# Side-chain requirements of an antibody Fv modelled against a LysR-family regulator

The starting design was an antibody Fv of 223 residues, modelled on a largely helical surface of a LysR-family transcriptional regulator from Gammaproteobacteria. All structures and effects described here are model predictions, and none was tested experimentally.

Target sequence: MDQLRAIKYFSKVVETGSFTKAANAFKVPPSSLSRRVSDLEKSLGATLLKRSTRIVKLTEVGQVYYDDMQQVLDQIEQSKETVRSYQTTPMGRLRISSMVGFGEKNTATTVG

Starting design: VH: EVQLQQSGPVLVKPGASVKISCKASGYGFYNSVTHWVRQSNGKSLEWIGRISASDGDTSYKHNFKDKASLTVDKSSSTAYMELHSLTSEDSAVYYCARLLNFYWGQGTTLTVSS VL: QAVVTQESALTTSPGETVTLTCRSSTGALTDAYQVNWVQEKPDHLFTGLIAGTSNRNPGVPARFSGSLIGDKAALTITGAQTEDEAIYFCALRLEDRWVFGGGTKLTVL

The predicted pose of the binder on its target:
């Protein structure tokens, strides 16, 4: 859980190019966001971001990690959509006794 | 295979608004960042702005913040750019692109004819 | 506003090494800056080559390399090929914004 938050913080720093802008997006202090990203780097044994006074730059390994983590974050979101679709399919809605469906029913194969 | 498919060419009159779409496939959209760039009169490229799909956060180049409006629709994996109060100077090819790997859409030609 | 400047045109021959440069009005392009290189081929085909000044994107041929030379960022093509004839843009990242150079047209004869 804390690792997922650190990955999101790291990703936002990459997106915005700024620890301050990333911290504002999550409504946390910049020092707290920076510390979590540093803790992530320690846990990986690698520096992901080259920090200067005004500029944030990905290291080579940081770029690889960012690309991989975008796929992980997307899979988490896709899995949430899959879970929600099961709650609207006939297999996931056996608790509804007499109500006819409210619209287009789908099979799990249409969740993309 | 990552693809960014943009809406087709548009011909409009001055003063109109237009909405250009950029549909992503082959790559996750939910946590992506879409950048918008235009290519005017031959060859120059100009960054317009970007939008983060996760939270809708936007940033614009100063001269575009009253000209362009960026949105996303997560359910259709589509980013949009709306351009307002068009003039002939807005005629250009408009591109969407992804951060870092710079996967580019095929471009949308906008012609504003007076 | 930052202005990013590139050579307007360069000519090379197959097998030769050619270096394209990118400078910024903000001052020397040190390792603190992120500079990307993008290739445009006919019919508006854009391909990202280099990210983070020196990191070759996946699938990009090894003959392309990014570096710093003096105060400038550089794209070097070692052993140019005829298909490398294209327009090359550098892009300087300033936080979440990008500033593009005017592009260098590379002719391979």
């Amino acid at each position: 859980m804390d690792q997922l938050r650190a990955i999101k913080y790291f990703s936002k720093v990459v997106e915005t190019g700024s620890f301050t802008k990333a911290a504002n997006a999550f409504k946390v202090p910049p020092s707290s966001l920076s510390r979590r990203v540093s803790d992530l780097e320690k846990s990986l044994g690698a520096t992901l971001l080259k920090r200067s006074t005004r500029i944030v730059k990905l290291t080579e390994v940081g770029q690889v990690y960012y690309d991989d983590m975008q796929q992980v974050l997307d899979q988490i979101e896709q899995s949430k959509e899959t879970v929600r679709s099961y709650q609207t399919t006939p297999m996931g809605r056996l608790r509804i006794s007499s109500m006819v469906g409210f619209g287009e029913k789908n099979t799990a194969t249409t969740v993309g | 295979e990552v693809q960014l498919q943009q809406s087709g060419p548009v011909l409009v009159k001055p003063g109109a608004s237009v909405k250009i779409s950029c549909k992503a496939s082959g790559y996750g959209f939910y946590n992506s960042v879409t950048h918008w760039v235009r290519q005017s009169n031959g060859k120059s490229l100009e960054w317009i702005g970007r939008i983060s799909a996760s939270d809708g956060d936007t940033s614009y180049k100063h001269n575009f913040k009253d000209k362009a409006s960026l949105t996303v629709d997560k359910s259709s994996s589509t980013a949009y750019m709306e351009l307002h109060s068009l003039t002939s100077e807005d005629s250009a090819v408009y591109y969407c692109a992804r951060l870092l790997n710079f996967y580019w859409g095929q471009g949308t030609t906008l012609t504003v004819s007076s | 506003q930052a202005v990013v400047t590139q050579e307007s045109a360069l000519t090379t021959s197959p097998g030769e090494t050619v270096t394209l440069t990118c400078r910024s009005s903000t001052g020397a392009l040190t390792d603190a800056y992120q500079v990307n290189w993008v290739q445009e081929k006919p019919d508006h085909l854009f391909t990202g080559l280099i990210a983070g000044t020196s990191n070759r994107n996946p699938g990009v041929p090894a003959r392309f390399s990014g570096s710093l030379i003096g105060d400038k960022a550089a794209l070097t093509i070692t052993g140019a090929q005829t298909e490398d004839e294209a327009i090359y843009f550098c892009a300087l990242r300033l936080e979440d914004r990008w500033v593009f150079g005017g592009g260098t047209k590379l002719t391979v004869l």

Residues are numbered sequentially along each chain. Binder residues carry the prefix VH or VL, and unprefixed residues belong to the target.

CDR-H1 lay along the acidic helix bearing D74, E77 and E81, while CDR-H2 met K12 and E15. In CDR-H3, VH L100 rested on a hydrophobic patch formed by V14, L58 and Y66. CDR-L1 faced the strand residues K50, I55 and K57, CDR-L2 reached E60 and Q63, and CDR-L3 engaged K21 and the backbone from V14 to T16.

## 1. VH Y30S + VH L100I + VL D31L

The first candidate altered VH Y30, which lay against E77, Q78 and E81; VH L100, on the hydrophobic patch; and VL D31, which formed salt bridges with K50 and K57. Together, the substitutions destabilized the predicted complex, and the starting design remained the parent.

Serine hydrogen-bonded to D74 but gave up the tyrosine's packing, isoleucine exchanged L58 for a backbone hydrogen bond to Q63, and leucine kept only the backbone bond to K57. Lost packing and charge pairing may both have contributed.

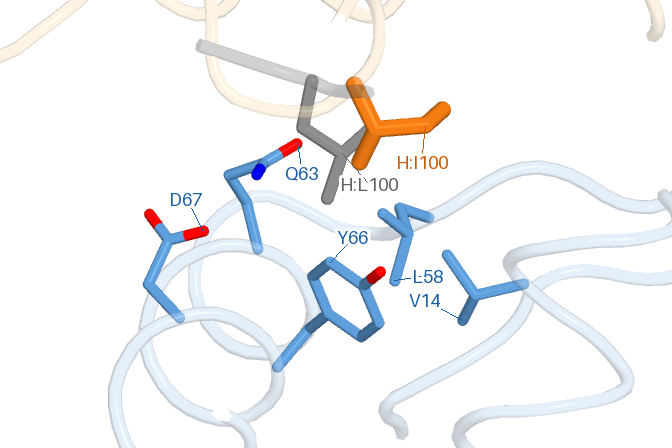
VH L100I, with the old side chain in gray, the new one in orange, and target V14, L58, Q63, Y66 and D67 in blue. Throughout, dashed lines are the polar contacts of just the one model drawn; the description keeps to bonds found in a majority of the models.

## 2. VH Y30R + VH N31Y + VL Y33H

VH Y30 was again replaced on the acidic helix, now alongside VH N31, which touched L73, and VL Y33, which touched target I55. In the model, this combination appeared to leave the Fv better at binding, and it became the parent.

Arginine formed salt bridges with D74 and E81, and the new tyrosine covered L73 and E77 while its backbone bonded to Q70. Histidine found no steady partner, and VL lost bonds to K50 and K57. Charge complementarity plausibly outweighed those losses, although the individual contributions were not separated.

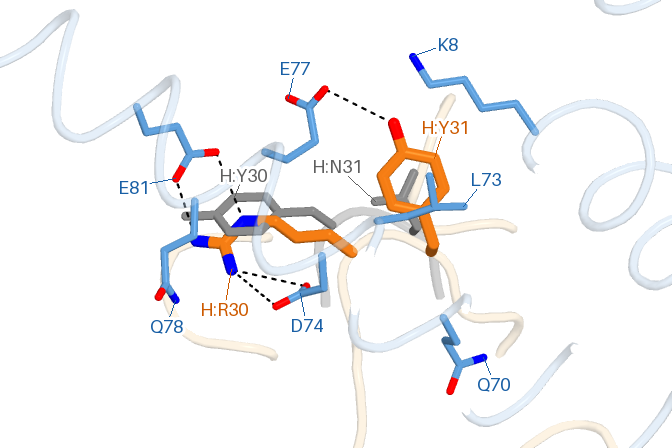
VH Y30R + VH N31Y with target Q70, L73, D74, E77, Q78 and E81.

## 3. VL G52V

Valine replaced VL G52, which only grazed K57. Relative to the parent, the predicted interaction was neither stronger nor weaker, and glycine was retained. Valine reached L58, and VL N55 gained a hydrogen bond to Q63, so there seemed to be room for a small side chain but no net reward.

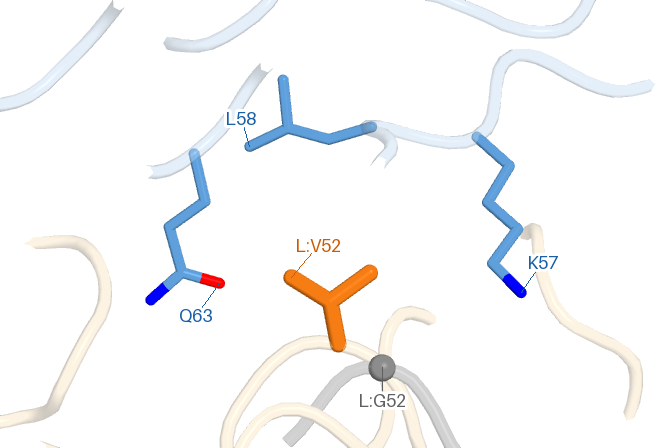
VL G52V with target K57, L58 and Q63.

## 4. VH S52W

VH S52, hydrogen-bonded to E15, was changed to tryptophan. This variant was expected to bind far less tightly than the parent. The indole lay against K12 and E15, but the hydrogen bond disappeared, as did the salt bridge from VH D55 to K12 and the contacts of VL D96 with T16. The ring was probably too bulky for this polar site.

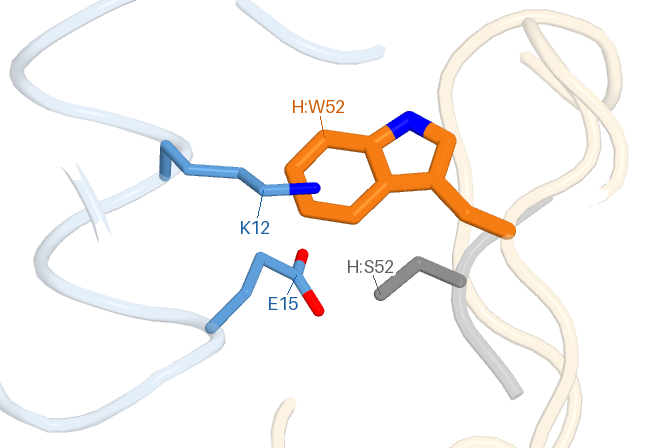
VH S52W with target K12 and E15.

## 5. VH R30V

Valine took the place of VH R30, the partner of D74 and E81. The change severely hurt predicted binding. Valine preserved the backbone bond to D74 and still touched D74 and E77, but lost Q78 and the salt bridges. This suggested that the length and charge of arginine mattered greatly.

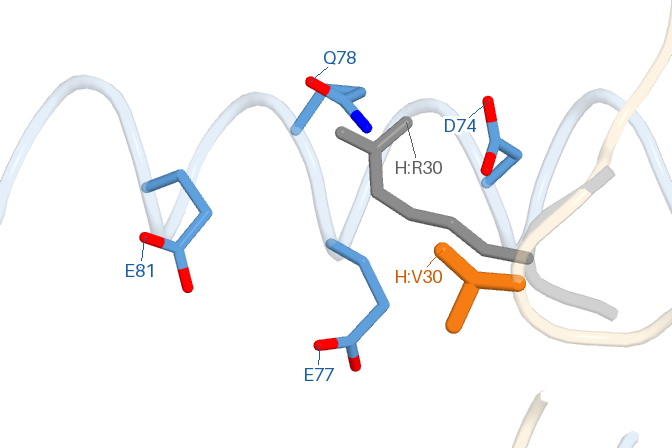
VH R30V with target D74, E77, Q78 and E81.

## 6. VH G28Q

Glutamine was introduced at VH G28, which had made only glancing contact with Q70, Q71 and D74. The substitution destabilized the modelled complex. Although glutamine settled against Q71 and D74, VH R30 lost its backbone bond to D74 and its contact with Q78, and VH R98 lost its bond to Q70. A side chain here may have displaced the loop.

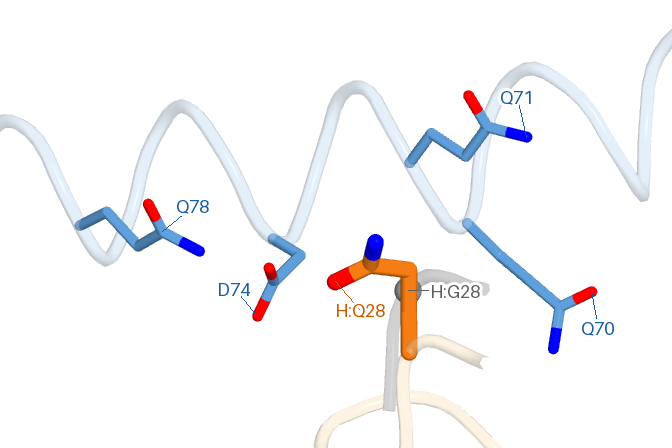
VH G28Q with target Q70, Q71, D74 and Q78.

## 7. VH R30D

This candidate put aspartate in place of VH R30, which bridged to D74 and E81. In the model, it appeared to leave the Fv much worse at binding. The arginine's contacts vanished, including the backbone bond, and a carboxylate now sat close to D74. Repulsion probably compounded the loss of charge pairing already seen with valine.

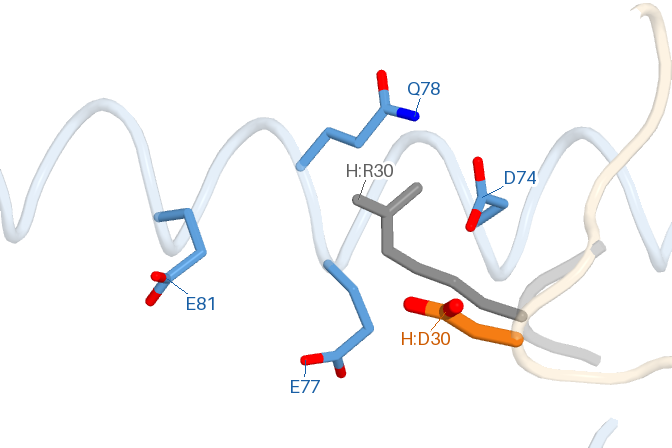
VH R30D with target D74, E77, Q78 and E81.

## 8. VH L100F

VH L100, which in the parent contacted L58 and Y66, was enlarged to phenylalanine. The computed interaction was about as strong as before, and leucine stayed. The ring touched V14 and L58, apparently trading one hydrophobic contact for another of similar value.

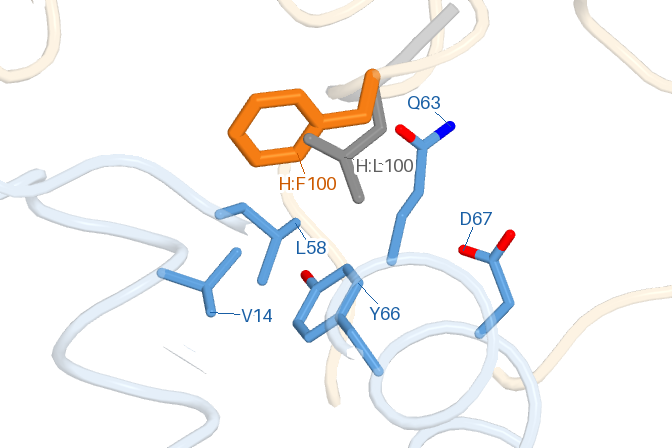
VH L100F with target V14, L58, Q63, Y66 and D67.

## 9. VL Q34W

Tryptophan replaced VL Q34, which hydrogen-bonded to the backbone of V56 and leaned on K57. The variant was expected to bind more tightly than the parent and was carried forward. The indole lay against L58 and Q63, where its broad surface, at the edge of the hydrophobic patch, was presumably worth more than the hydrogen bond it cost.

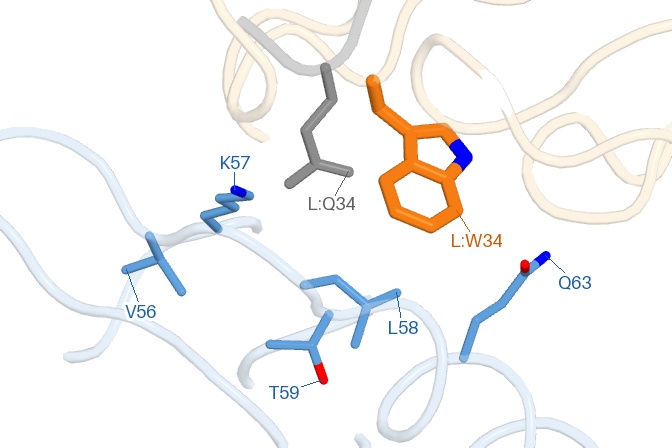
VL Q34W with target V56, K57, L58, T59 and Q63.

## 10. VH S54T

VH S54, a hydrogen-bond partner of K12, was changed to threonine. The change hurt binding in the model. The hydroxyl now bonded to E15, and VH S52 also lost its bond to K12. The added methyl group may have disturbed this polar network, at a cost that new contacts with Q71 and D67 elsewhere did not repay.

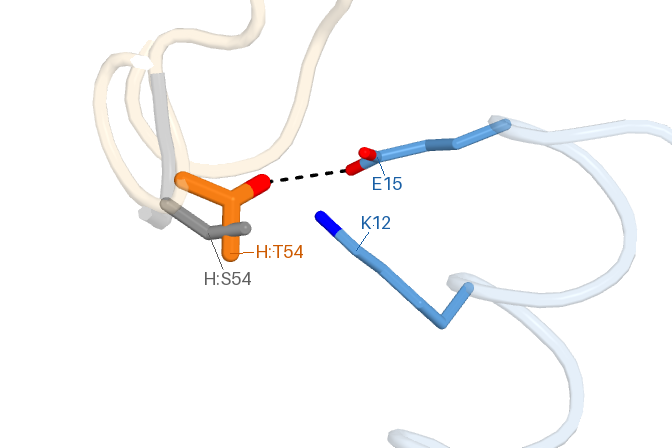
VH S54T with target K12 and E15.

## 11. VH S52A

Alanine replaced VH S52, which in this parent hydrogen-bonded to both K12 and E15. The predicted outcome was a less stable complex. Alanine scarcely reached E15. Since a small replacement and a large one had both been unfavorable, the serine hydroxyl itself appeared to be useful.

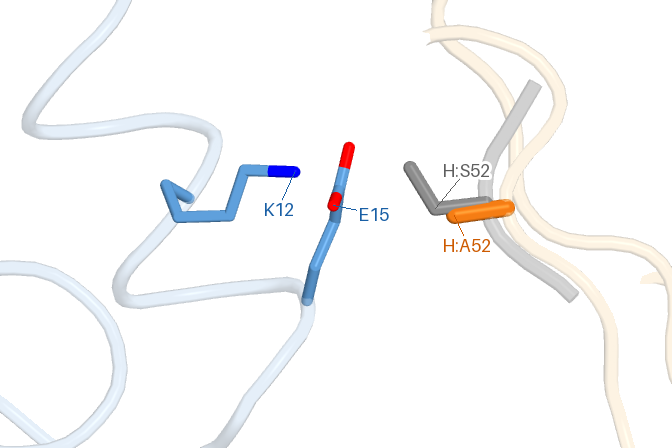
VH S52A with target K12 and E15.

## 12. VH G28S

VH G28, still only brushing Q70, Q71 and D74, was changed to serine. The modelled Fv appeared much worse at binding. Serine touched Q70 and made its own hydrogen bond to D74, but the backbones of VH F29 and VH R30 lost theirs. As with glutamine, new side-chain contacts came at the expense of backbone bonding, suggesting that glycine permitted a loop conformation or close approach that even serine could not.

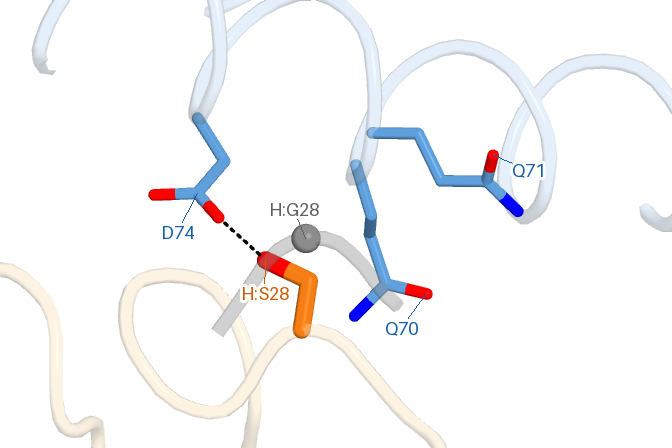
VH G28S with target Q70, Q71 and D74.

## 13. VL N55I

Isoleucine was placed at VL N55, by now only in marginal contact with E60. Relative to the parent, it made the predicted interaction stronger, and the candidate became the new parent. Isoleucine nestled against E60 and Q63, probably using the aliphatic portions of these polar side chains. CDR-H3 contacts also shifted, and a salt bridge from VH R98 to D67 may have contributed.

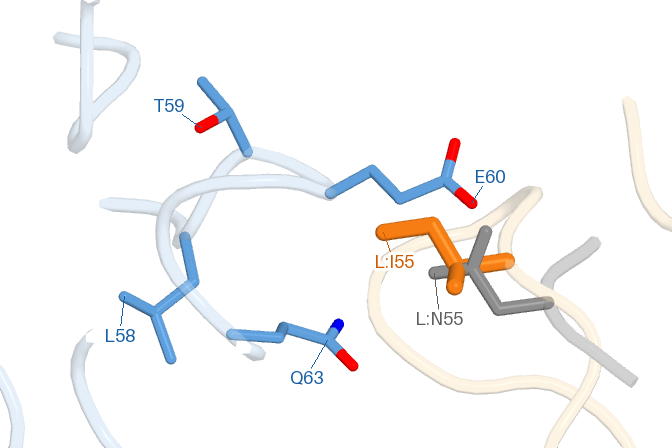
VL N55I with target L58, T59, E60 and Q63.

## 14. VL T53S

VL T53, which hardly contacted K57, was trimmed to serine. This variant was expected to bind less tightly than the parent. Serine made no lasting contact, while VL D31 lost its salt bridge with K50 and its backbone bond to K57. Direct contacts did not explain the result, but threonine may have helped position the neighboring loop.

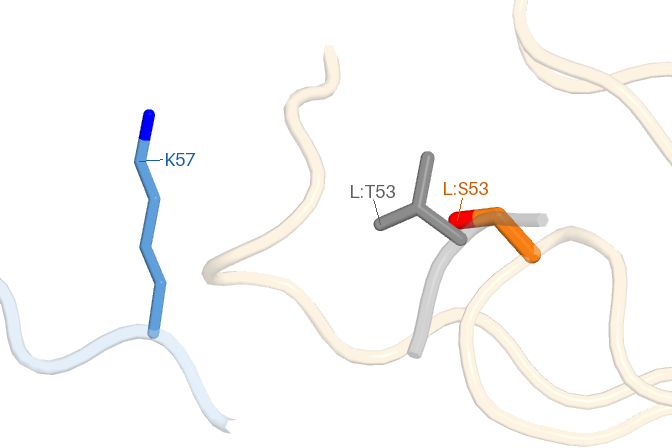
VL T53S with target K57.

## 15. VH Y31F + VH S52D + VH L100Y

In the parent, VH Y31 covered L73 and hydrogen-bonded to E77, VH S52 bonded to E15, and VH L100 lay against Q63, Y66 and D67. Changing them together greatly hurt predicted binding.

Phenylalanine kept the packing but not the bond to E77, aspartate paired with K12 instead of E15, and tyrosine contacted V14, L58 and Y66. Losing VH S52 was a plausible cause, given the earlier substitutions there, but its share could not be isolated.

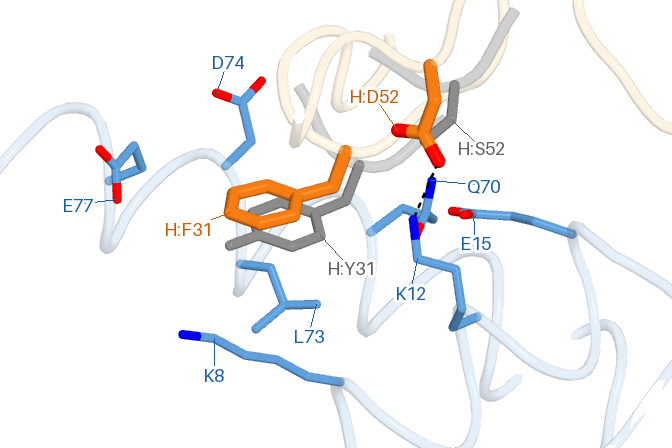
VH Y31F + VH S52D with target K12, E15, Q70, L73, D74 and E77.

## 16. VL A32V

Valine replaced VL A32, which sat loosely beside target S52, I55, V56 and K57. The change was neutral for computed binding and was not kept. Valine made firmer contact with target I55, apparently too small a gain to matter.

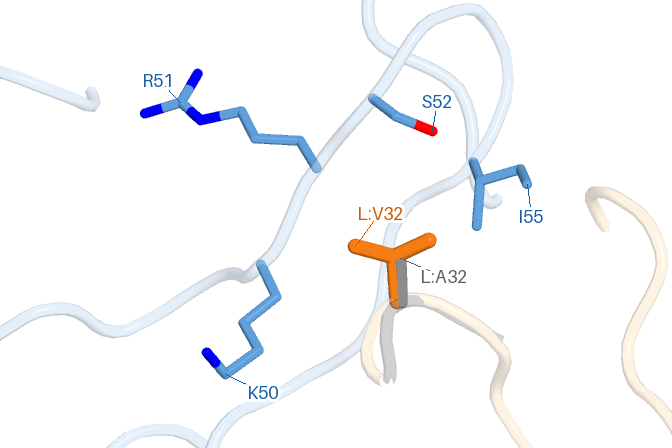
VL A32V with target K50, R51, S52 and I55.

## 17. VH D55F

VH D55, which formed a salt bridge with K12 but also lay near the like-charged E15, was changed to phenylalanine. The substitution destabilized the predicted complex. The ring contacted K12, A25 and F26, and VH D57 took up a salt bridge with K12. The original pairing seemed to be worth more than these replacements, despite the nearby glutamate.

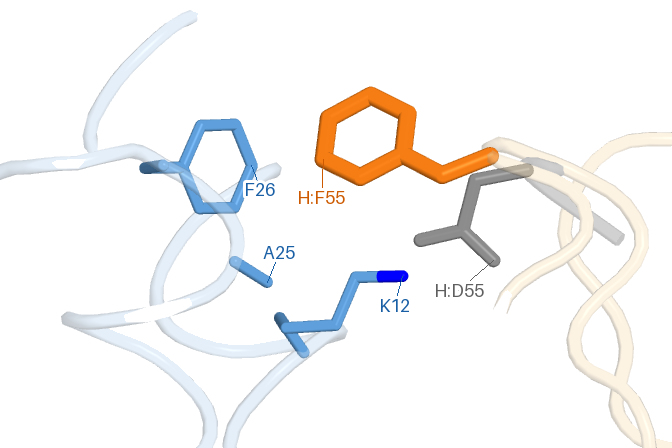
VH D55F with target K12, A25 and F26.

## The resulting design and the preferences of the target

The best design was candidate 13, carrying VH Y30R + VH N31Y + VL Y33H + VL Q34W + VL N55I. It was predicted to bind far better than the starting design, and its interface was modelled with confidence.

Final design: VH: EVQLQQSGPVLVKPGASVKISCKASGYGFRYSVTHWVRQSNGKSLEWIGRISASDGDTSYKHNFKDKASLTVDKSSSTAYMELHSLTSEDSAVYYCARLLNFYWGQGTTLTVSS VL: QAVVTQESALTTSPGETVTLTCRSSTGALTDAHWVNWVQEKPDHLFTGLIAGTSIRNPGVPARFSGSLIGDKAALTITGAQTEDEAIYFCALRLEDRWVFGGGTKLTVL

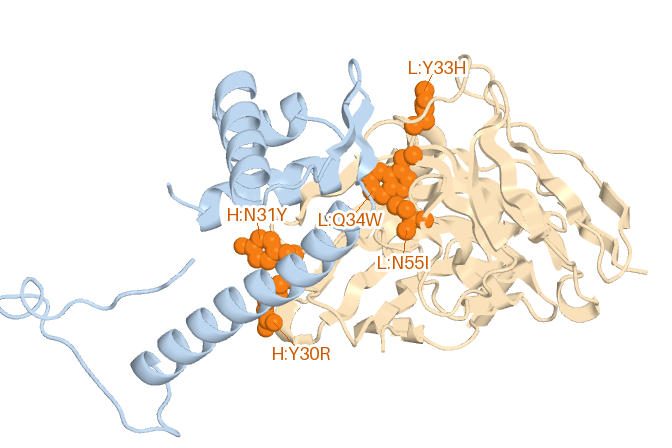
The final complex, with the target in pale blue, the binder in pale orange, and side chains differing from the start as orange spheres.

Along the acidic helix, the predictions favored a long, positive side chain at VH 30, together with glycine at VH 28, which appeared to preserve backbone bonding to D74. Tyrosine at VH 31 and histidine at VL 33 accompanied that arginine but were never assessed alone. Around L58, E60 and Q63, they favored larger nonpolar surfaces, with tryptophan at VL 34 and isoleucine at VL 55, while leucine and phenylalanine served about equally at VH 100. Opposite K12 and E15, they favored the small polar set of VH S52, VH S54 and VH D55. The CDR-L3 contacts with V14 to T16 and K21 were present in the final design, but that loop was not varied.

The predictions argued against short or acidic residues at VH 30, side chains at VH 28, added bulk or lost polar groups in CDR-H2, and trimming VL T53. Valine at VL 32 or VL 52 brought no benefit. Overall, new contacts tended not to improve predicted binding when they came at the cost of the backbone bonds to D74 or the polar network around K12 and E15.